# Nanobody substitutions against a DUF3060 domain-containing protein

The binder, a nanobody, covers a surface of strands and adjoining loops on a DUF3060 domain-containing protein from Streptomyces tanashiensis. Aromatic and aliphatic side chains share this surface with several basic ones. All structures, and the binding outcomes drawn from them, are computed rather than measured.

Target sequence, possibly one domain of the protein: MAVDASRLTHTCAAADSVKVTAESAKVTLLGACASVVVEGLNNRLWVTATKVLEFTLFSEDNVAFCRSFPDDVTVMGLRNLPIACRER

Starting binder sequence: EVQLVESGGGVVQPGRSLRLSCAASGFTFSEYSMHWVRQAPGKGLEWIGNIDSSGDTDYNPSLKSLVTISRDDSTNTLYLQMNSLRAEDTAIYYCARFGGPGGDPFDPDAPDYWGKGTLVTVSS

Backbone model:
Amino acid sequence: MAVDASRLTHTCAAADSVKVTAESAKVTLLGACASVVVEGLNNRLWVTATKVLEFTLFSEDNVAFCRSFPDDVTVMGLRNLPIACRER
Amino acid sequence: EVQLVESGGGVVQPGRSLRLSCAASGFTFSEYSMHWVRQAPGKGLEWIGNIDSSGDTDYNPSLKSLVTISRDDSTNTLYLQMNSLRAEDTAIYYCARFGGPGGDPFDPDAPDYWGKGTLVTVSS
Repeated sequence: MAVDASRLTHTCAAADSVKVTAESAKVTLLGACASVVVEGLNNRLWVTATKVLEFTLFSEDNVAFCRSFPDDVTVMGLRNLPIACRER
Repeated sequence: EVQLVESGGGVVQPGRSLRLSCAASGFTFSEYSMHWVRQAPGKGLEWIGNIDSSGDTDYNPSLKSLVTISRDDSTNTLYLQMNSLRAEDTAIYYCARFGGPGGDPFDPDAPDYWGKGTLVTVSS
């Protein structure tokens, strides 16, 4: 079975800060992160939970599908979007 | 061909209500989660909420008390009800379909579709 190099999974511990700098990646963040910062292009993220979600000024065309919508959201850059998404 | 066409925008006075519609075609509407997104002048995109194929809704917490999303699967129409409008609600409002049936964010064959938007201006 071939591994898709554009697909990444990370399980957060409560204090974890994650920065996504990939391009055209599909990123899964399990557990509850302290922060998630997106500074990349055309990424799709699945985020279980995070206290802080930020799309930086240099990020473009990223969508974060959040199981639990974050309390502290900053959306800069171009065409970045966090949404709530319940998965069955 | 997937098409999403918003309507119902216009100029409204503060404190009034407005209902937006999104006519969907080119796909089995009842099988998809549908979303509303807005963009105020000079601001980034802001997700408003969604409604899934079962009719369950989820909302941006900052807007939850002001908006209601509904769908009519018999007419392939998505609705956004907005109440107590304020000047900061001035924006272009888009309907969108993200992901595949059931809202799968990682389906490689399920591109995002956006309507062209409808402008709402809240003028005090």

Numbering is sequential along each chain and follows no antibody scheme. At the start, binder framework residues Val37, Leu45, Trp47 and Trp114 gather around target Leu81, while Asp58 in CDR2 forms a salt bridge with target Arg86. Each candidate is compared with the parent sequence, the best design up to that point.

## Asp107→Glu

The verdict on Asp107→Glu is essentially unchanged predicted binding. Neither acid makes a lasting target contact from this CDR3 position. Binder Pro105 loses its packing against target Trp46 at no evident cost, and the parent sequence stays.

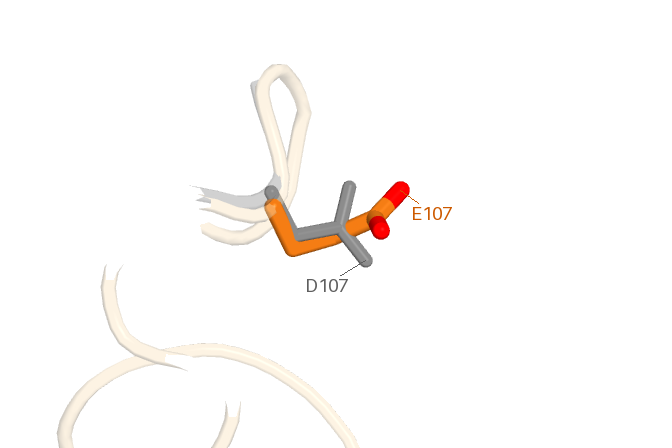
Asp107→Glu, with the old side chain gray and the new one orange; target residues, blue in close-ups, are too distant to appear here. The close-ups each come from a single predicted structure, whose polar contacts are dashed; some don't hold up in repeat predictions, and the text doesn't count them.

## Phe106→Gln

In the computational screen, Phe106→Gln is predicted to weaken binding. The CDR3 phenylalanine rests against target Lys26, Arg44 and Trp46, whereas the polar glutamine finds no stable partner. A new salt bridge between binder Asp109 and target Arg7 apparently cannot replace that packing. Phe106 is retained.

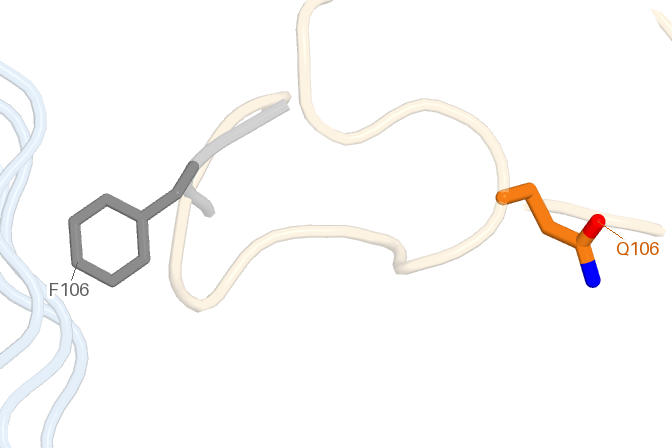
Phe106→Gln, with the old binder overlaid on the new pose and no target residue near enough to draw.

## Pro105→Arg and Phe106→Tyr

With Pro105→Arg and Phe106→Tyr in CDR3, the modelled binder appears to underperform the parent sequence. Arg105 loses proline's contacts with target Trp46 and Phe65, and Tyr106 leaves the phenylalanine's site for target Phe65 and Cys85. The pose shifts, packing on target Leu81 thins, and binder Asp112 loses its salt bridge to target Arg44. Neither substitution can be blamed alone, and both are discarded.

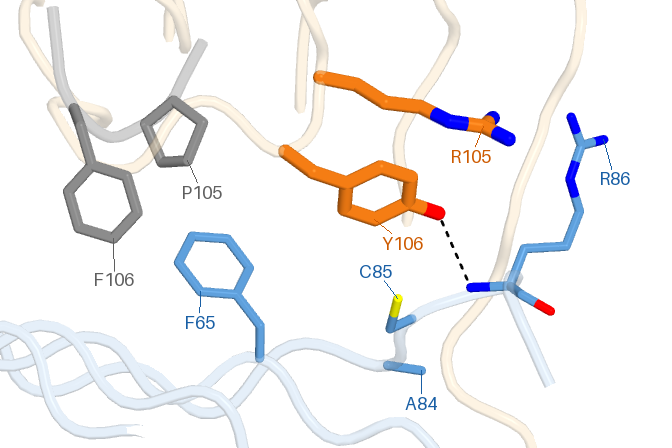
Pro105→Arg and Phe106→Tyr near target Phe65, Ala84, Cys85 and Arg86, with the old binder overlaid on the new pose.

## Asp56→Ser and Gly102→Asp

The candidate carrying Asp56→Ser in CDR2 and Gly102→Asp in CDR3 receives a neutral computed verdict. Neither original residue engages the target consistently. Ser56 only grazes target Arg86, as Asp102 does target Arg88, suggesting that both lie at the interface's edge. Neither is kept.

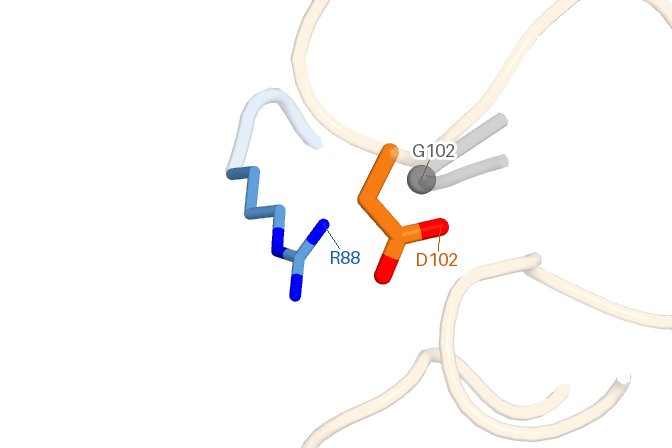
Gly102→Asp beside target Arg88.

## Asp112→Glu

Relative to the parent sequence, Asp112→Glu is predicted to favor complex formation. This CDR3 residue keeps its salt bridge to target Arg44 and now also packs against it, plausibly because the extra methylene improves its reach. Elsewhere, binder Pro105 and Pro108 gain backbone hydrogen bonds to target Trp46 and Lys26, respectively. Pro105 exchanges packing on target Trp46 and Phe65 for Cys85, and binder Phe106 leaves target Lys26. Glu112 is carried forward.

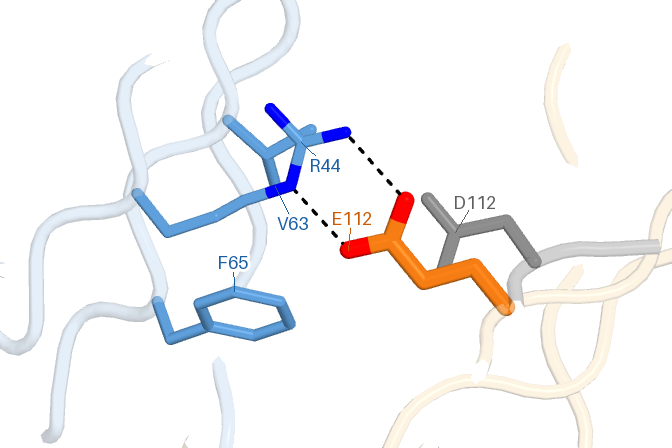
Asp112→Glu with target Arg44, Val63 and Phe65.

## Glu112→Tyr

The verdict on Glu112→Tyr is reduced predicted binding. Tyrosine lies against target Arg44 and Val63 but cannot form the salt bridge, and binder Pro105 loses its hydrogen bond to target Trp46. Charge seems more useful here than added bulk, and Glu112 stays.

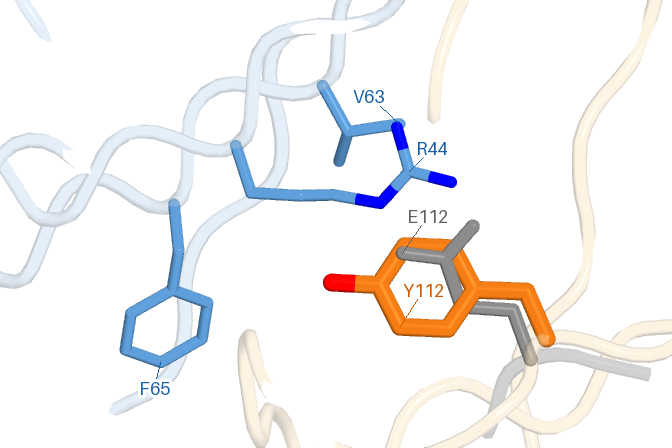
Glu112→Tyr with target Arg44, Val63 and Phe65.

## Gly103→Asp

In the screen, Gly103→Asp is predicted to leave binding about the same. The CDR3 glycine merely brushes target Arg86, while aspartate packs and forms a salt bridge with target Arg88. Binder Phe106 gains contact with target Phe65, but the hydrogen bond from binder Pro105 to target Trp46 disappears. Gains and losses may cancel, and the substitution is not adopted.

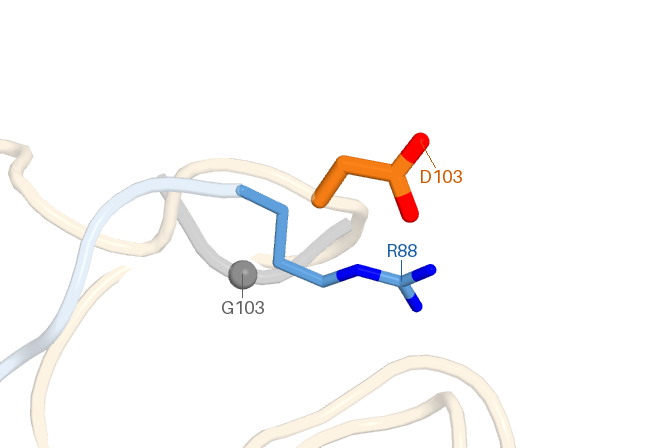
Gly103→Asp beside target Arg88, with the old binder overlaid on the new pose.

## Pro105→Leu and Asp109→Gly

With Pro105→Leu and Asp109→Gly in CDR3, the binder is expected to fall short of the parent sequence. Leu105 preserves the backbone hydrogen bond to target Trp46 and contact with Cys85, trading target Arg86 and Glu87 for Phe65. Gly109 gives up salt bridges to target Arg7 and Lys26, and binder Asn60 leaves target Phe69. The missing charge is a plausible cause, though it is not tested alone. Both substitutions are dropped.

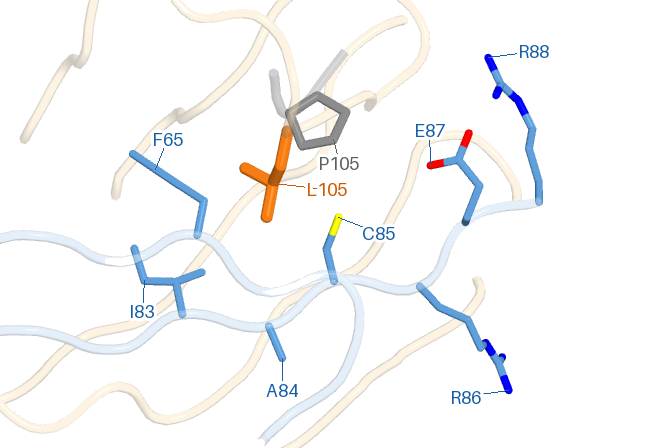
Pro105→Leu with target Phe65 and the stretch from Ile83 to Arg88.

## Thr57→Pro

The computed verdict on the Thr57→Pro candidate is that the change is inconsequential. The CDR2 threonine has only a glancing contact with target Arg86 and proline has no persistent one, so there is probably little to lose. The parent sequence stands.

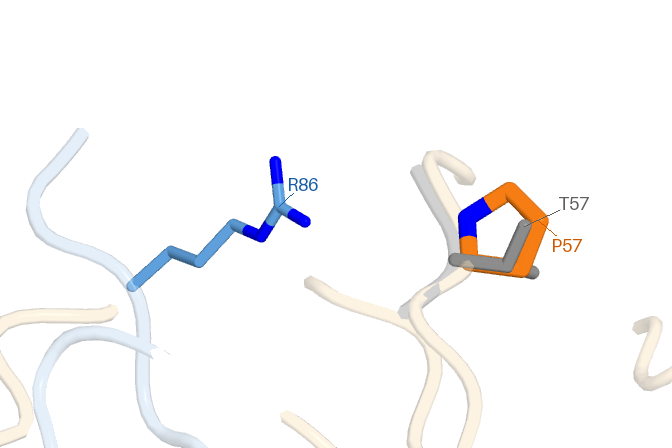
Thr57→Pro near target Arg86.

## Phe98→Ile and Pro108→Glu

Relative to the parent sequence, Phe98→Ile with Pro108→Glu, both in CDR3, seems to favor complex formation in the predictions. Ile98 keeps target Phe65 and Ile83 but no longer reaches Leu81. Glu108 retains the backbone hydrogen bond to target Lys26 while shedding proline's packing on Arg7 and Trp46.

Binder His35 now meets target Ile83, and binder Phe106 meets target Arg44 and Leu45, although binder Pro105 loses its hydrogen bond. Repacking around a smaller residue may help, as may an acid near basic ones, but the effects cannot be separated. Both substitutions are carried forward.

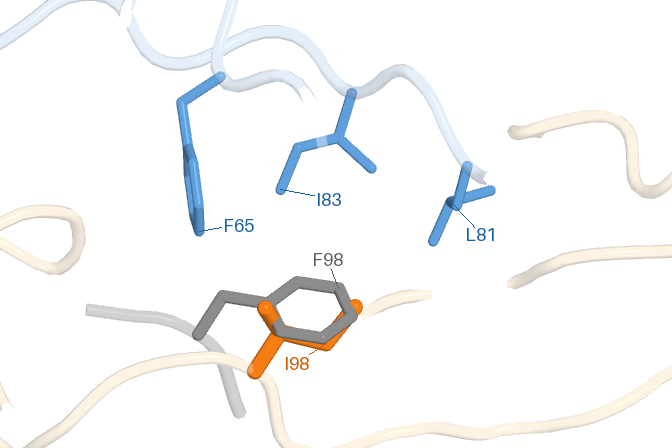
Phe98→Ile with target Phe65, Leu81 and Ile83.

## Pro105→Gly

The verdict on Pro105→Gly is improved predicted binding. Glycine gives up proline's packing on target Phe65 and Cys85, and binder Phe106 leaves target Arg44 and Leu45. However, binder Asp104 gains a hydrogen bond to the backbone of target Glu87. Glycine may let the loop adopt a shape less accessible to proline, arginine or leucine. Gly105 joins the parent sequence.

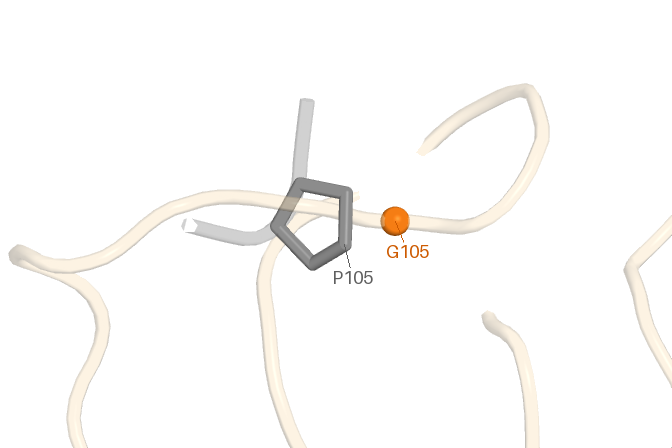
Pro105→Gly, with the old binder overlaid on the new pose and no target residue near enough to draw.

## Thr57→Gln and Asp109→Glu

In the screen, Thr57→Gln with Asp109→Glu is predicted to leave binding essentially unchanged. Gln57 skims target Arg86 as threonine does, and Glu109 preserves the salt bridges to target Arg7 and Lys26. Either acid appears to suit this site. Neither substitution is retained.

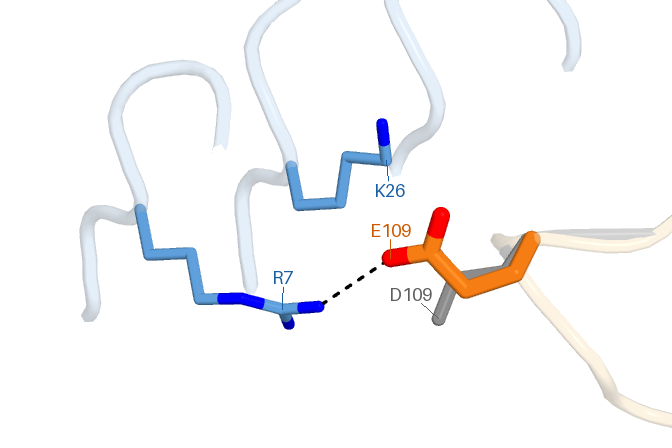
Asp109→Glu with target Arg7 and Lys26.

## Phe106→Ile

With Phe106→Ile in place, the binder is predicted to underperform the parent sequence by a wide margin. Phenylalanine now sits against target Trp46, Phe65, Cys85 and Arg88, whereas isoleucine scarcely reaches Trp46. Binder Glu108 gains packing on that tryptophan, but binder Asp104 loses its hydrogen bond to target Glu87. A shorter, branched side chain probably cannot span the ring's site, and Phe106 stays.

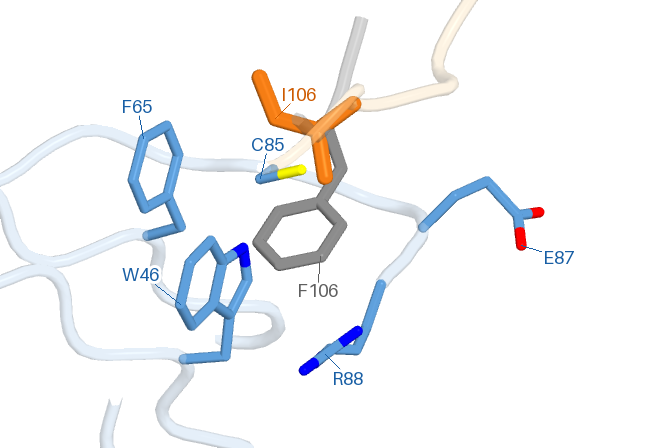
Phe106→Ile with target Trp46, Phe65, Cys85, Glu87 and Arg88.

## Asp107→Tyr

For the Asp107→Tyr candidate, the computed verdict is strongly detrimental. Aspartate only grazes target Phe65, tyrosine holds no lasting contact, and binder Asn50 even gains a hydrogen bond to the backbone of target Ala84. These contacts do not explain the result. The earlier tolerance of glutamate suggests a role for charge or loop shape. Asp107 is retained.

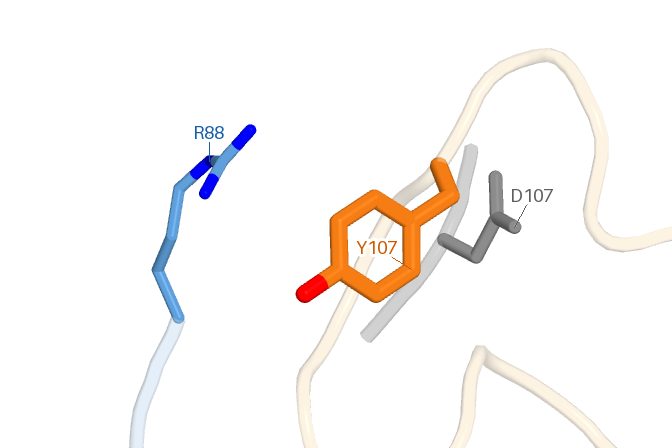
Asp107→Tyr near target Arg88.

## Asp104→Trp and Asp109→Gln

Relative to the parent sequence, Asp104→Trp with Asp109→Gln is predicted to strongly disfavor complex formation. In CDR3, Trp104 replaces hydrogen bonds to the backbone of target Arg86 and Glu87 with packing on Trp46, Arg67, Cys85 and Glu87. Neutral Gln109 loses the salt bridges to target Arg7 and Lys26, and binder Phe106 leaves target Phe65 and Arg88.

New polar contacts from binder Asn50 and Asp52 to target Ala84 and Arg88, respectively, apparently do not compensate. Either substitution could be responsible, and both are discarded.

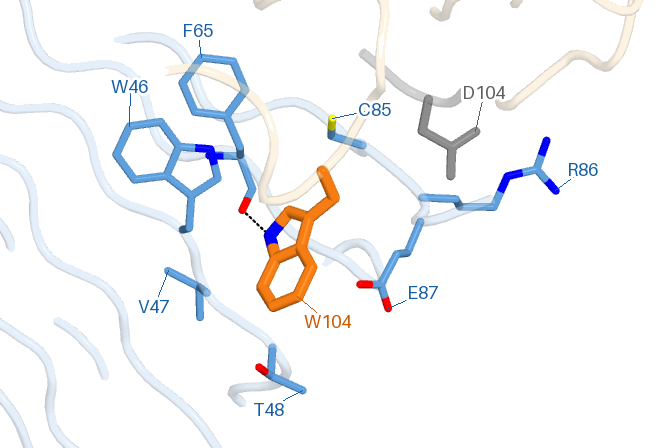
Asp104→Trp near target Trp46, Phe65, Cys85, Arg86 and Glu87, with the old binder overlaid on the new pose.

## Phe106→Met and Asp109→Tyr

The verdict on Phe106→Met with Asp109→Tyr is greatly reduced predicted binding. Methionine keeps target Trp46 but loses Phe65, Cys85 and Arg88. Tyr109 forfeits the salt bridges and only brushes target Lys26, while binder Asp104 loses its hydrogen bond to target Glu87. Lost packing and lost charge may both contribute. The parent sequence stands.

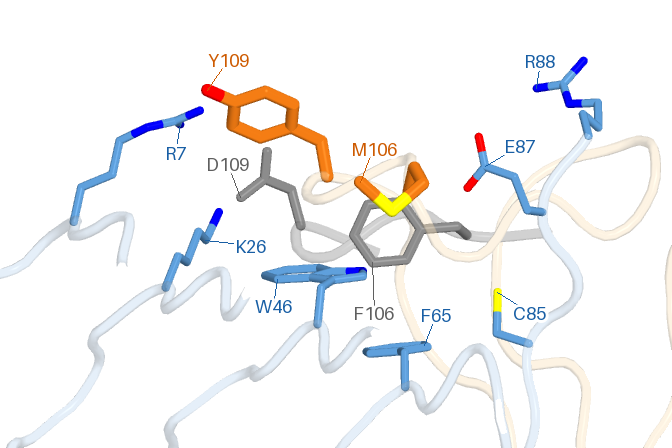
Phe106→Met and Asp109→Tyr with target Arg7, Lys26, Trp46, Phe65, Cys85, Glu87 and Arg88.

## The resulting design and the target's preferences

The best design carries Phe98→Ile, Pro105→Gly, Pro108→Glu and Asp112→Glu. It is predicted to bind far better than the starting sequence, and its interface is modelled with confidence.

Final binder sequence: EVQLVESGGGVVQPGRSLRLSCAASGFTFSEYSMHWVRQAPGKGLEWIGNIDSSGDTDYNPSLKSLVTISRDDSTNTLYLQMNSLRAEDTAIYYCARIGGPGGDGFDEDAPEYWGKGTLVTVSS

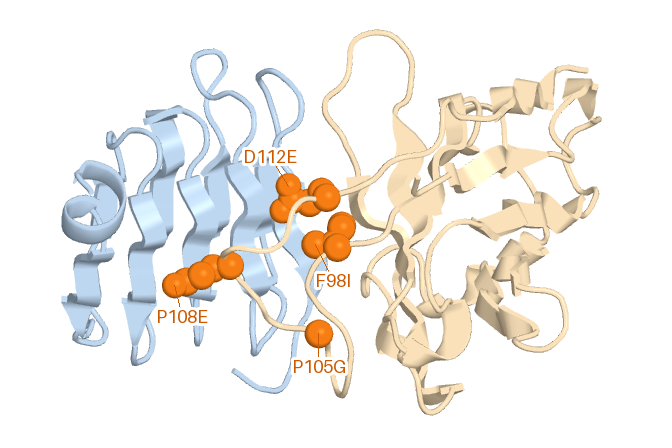
The final complex, with the target pale blue, the binder pale orange and side chains that differ from the start as orange spheres.

The predictions favor a nonpolar core flanked by acids. Binder His35, Val37, Leu45, Trp47, Ile98 and Trp114 cover the target strand from Leu81 to Ala84, although only position 98 among these is varied. Phenylalanine is preferred at binder position 106, against target Trp46, Phe65, Cys85 and Arg88, with a flexible glycine beside it at 105.

Among the binder's acids, the clearest preference is for glutamate at 112, facing target Arg44. Acids at 108 and 109, facing target Arg7 and Lys26, and Asp104, bonding to the target backbone, have support only from paired substitutions. Asp58 pairs with target Arg86 but is untested.

The predictions argue against replacing binder Phe106, even with another hydrophobic residue, and against exchanging the CDR3 acids for aromatic or other neutral side chains. Negative charge appears to need the right placement, since an extra aspartate at 102 or 103 brings no predicted gain.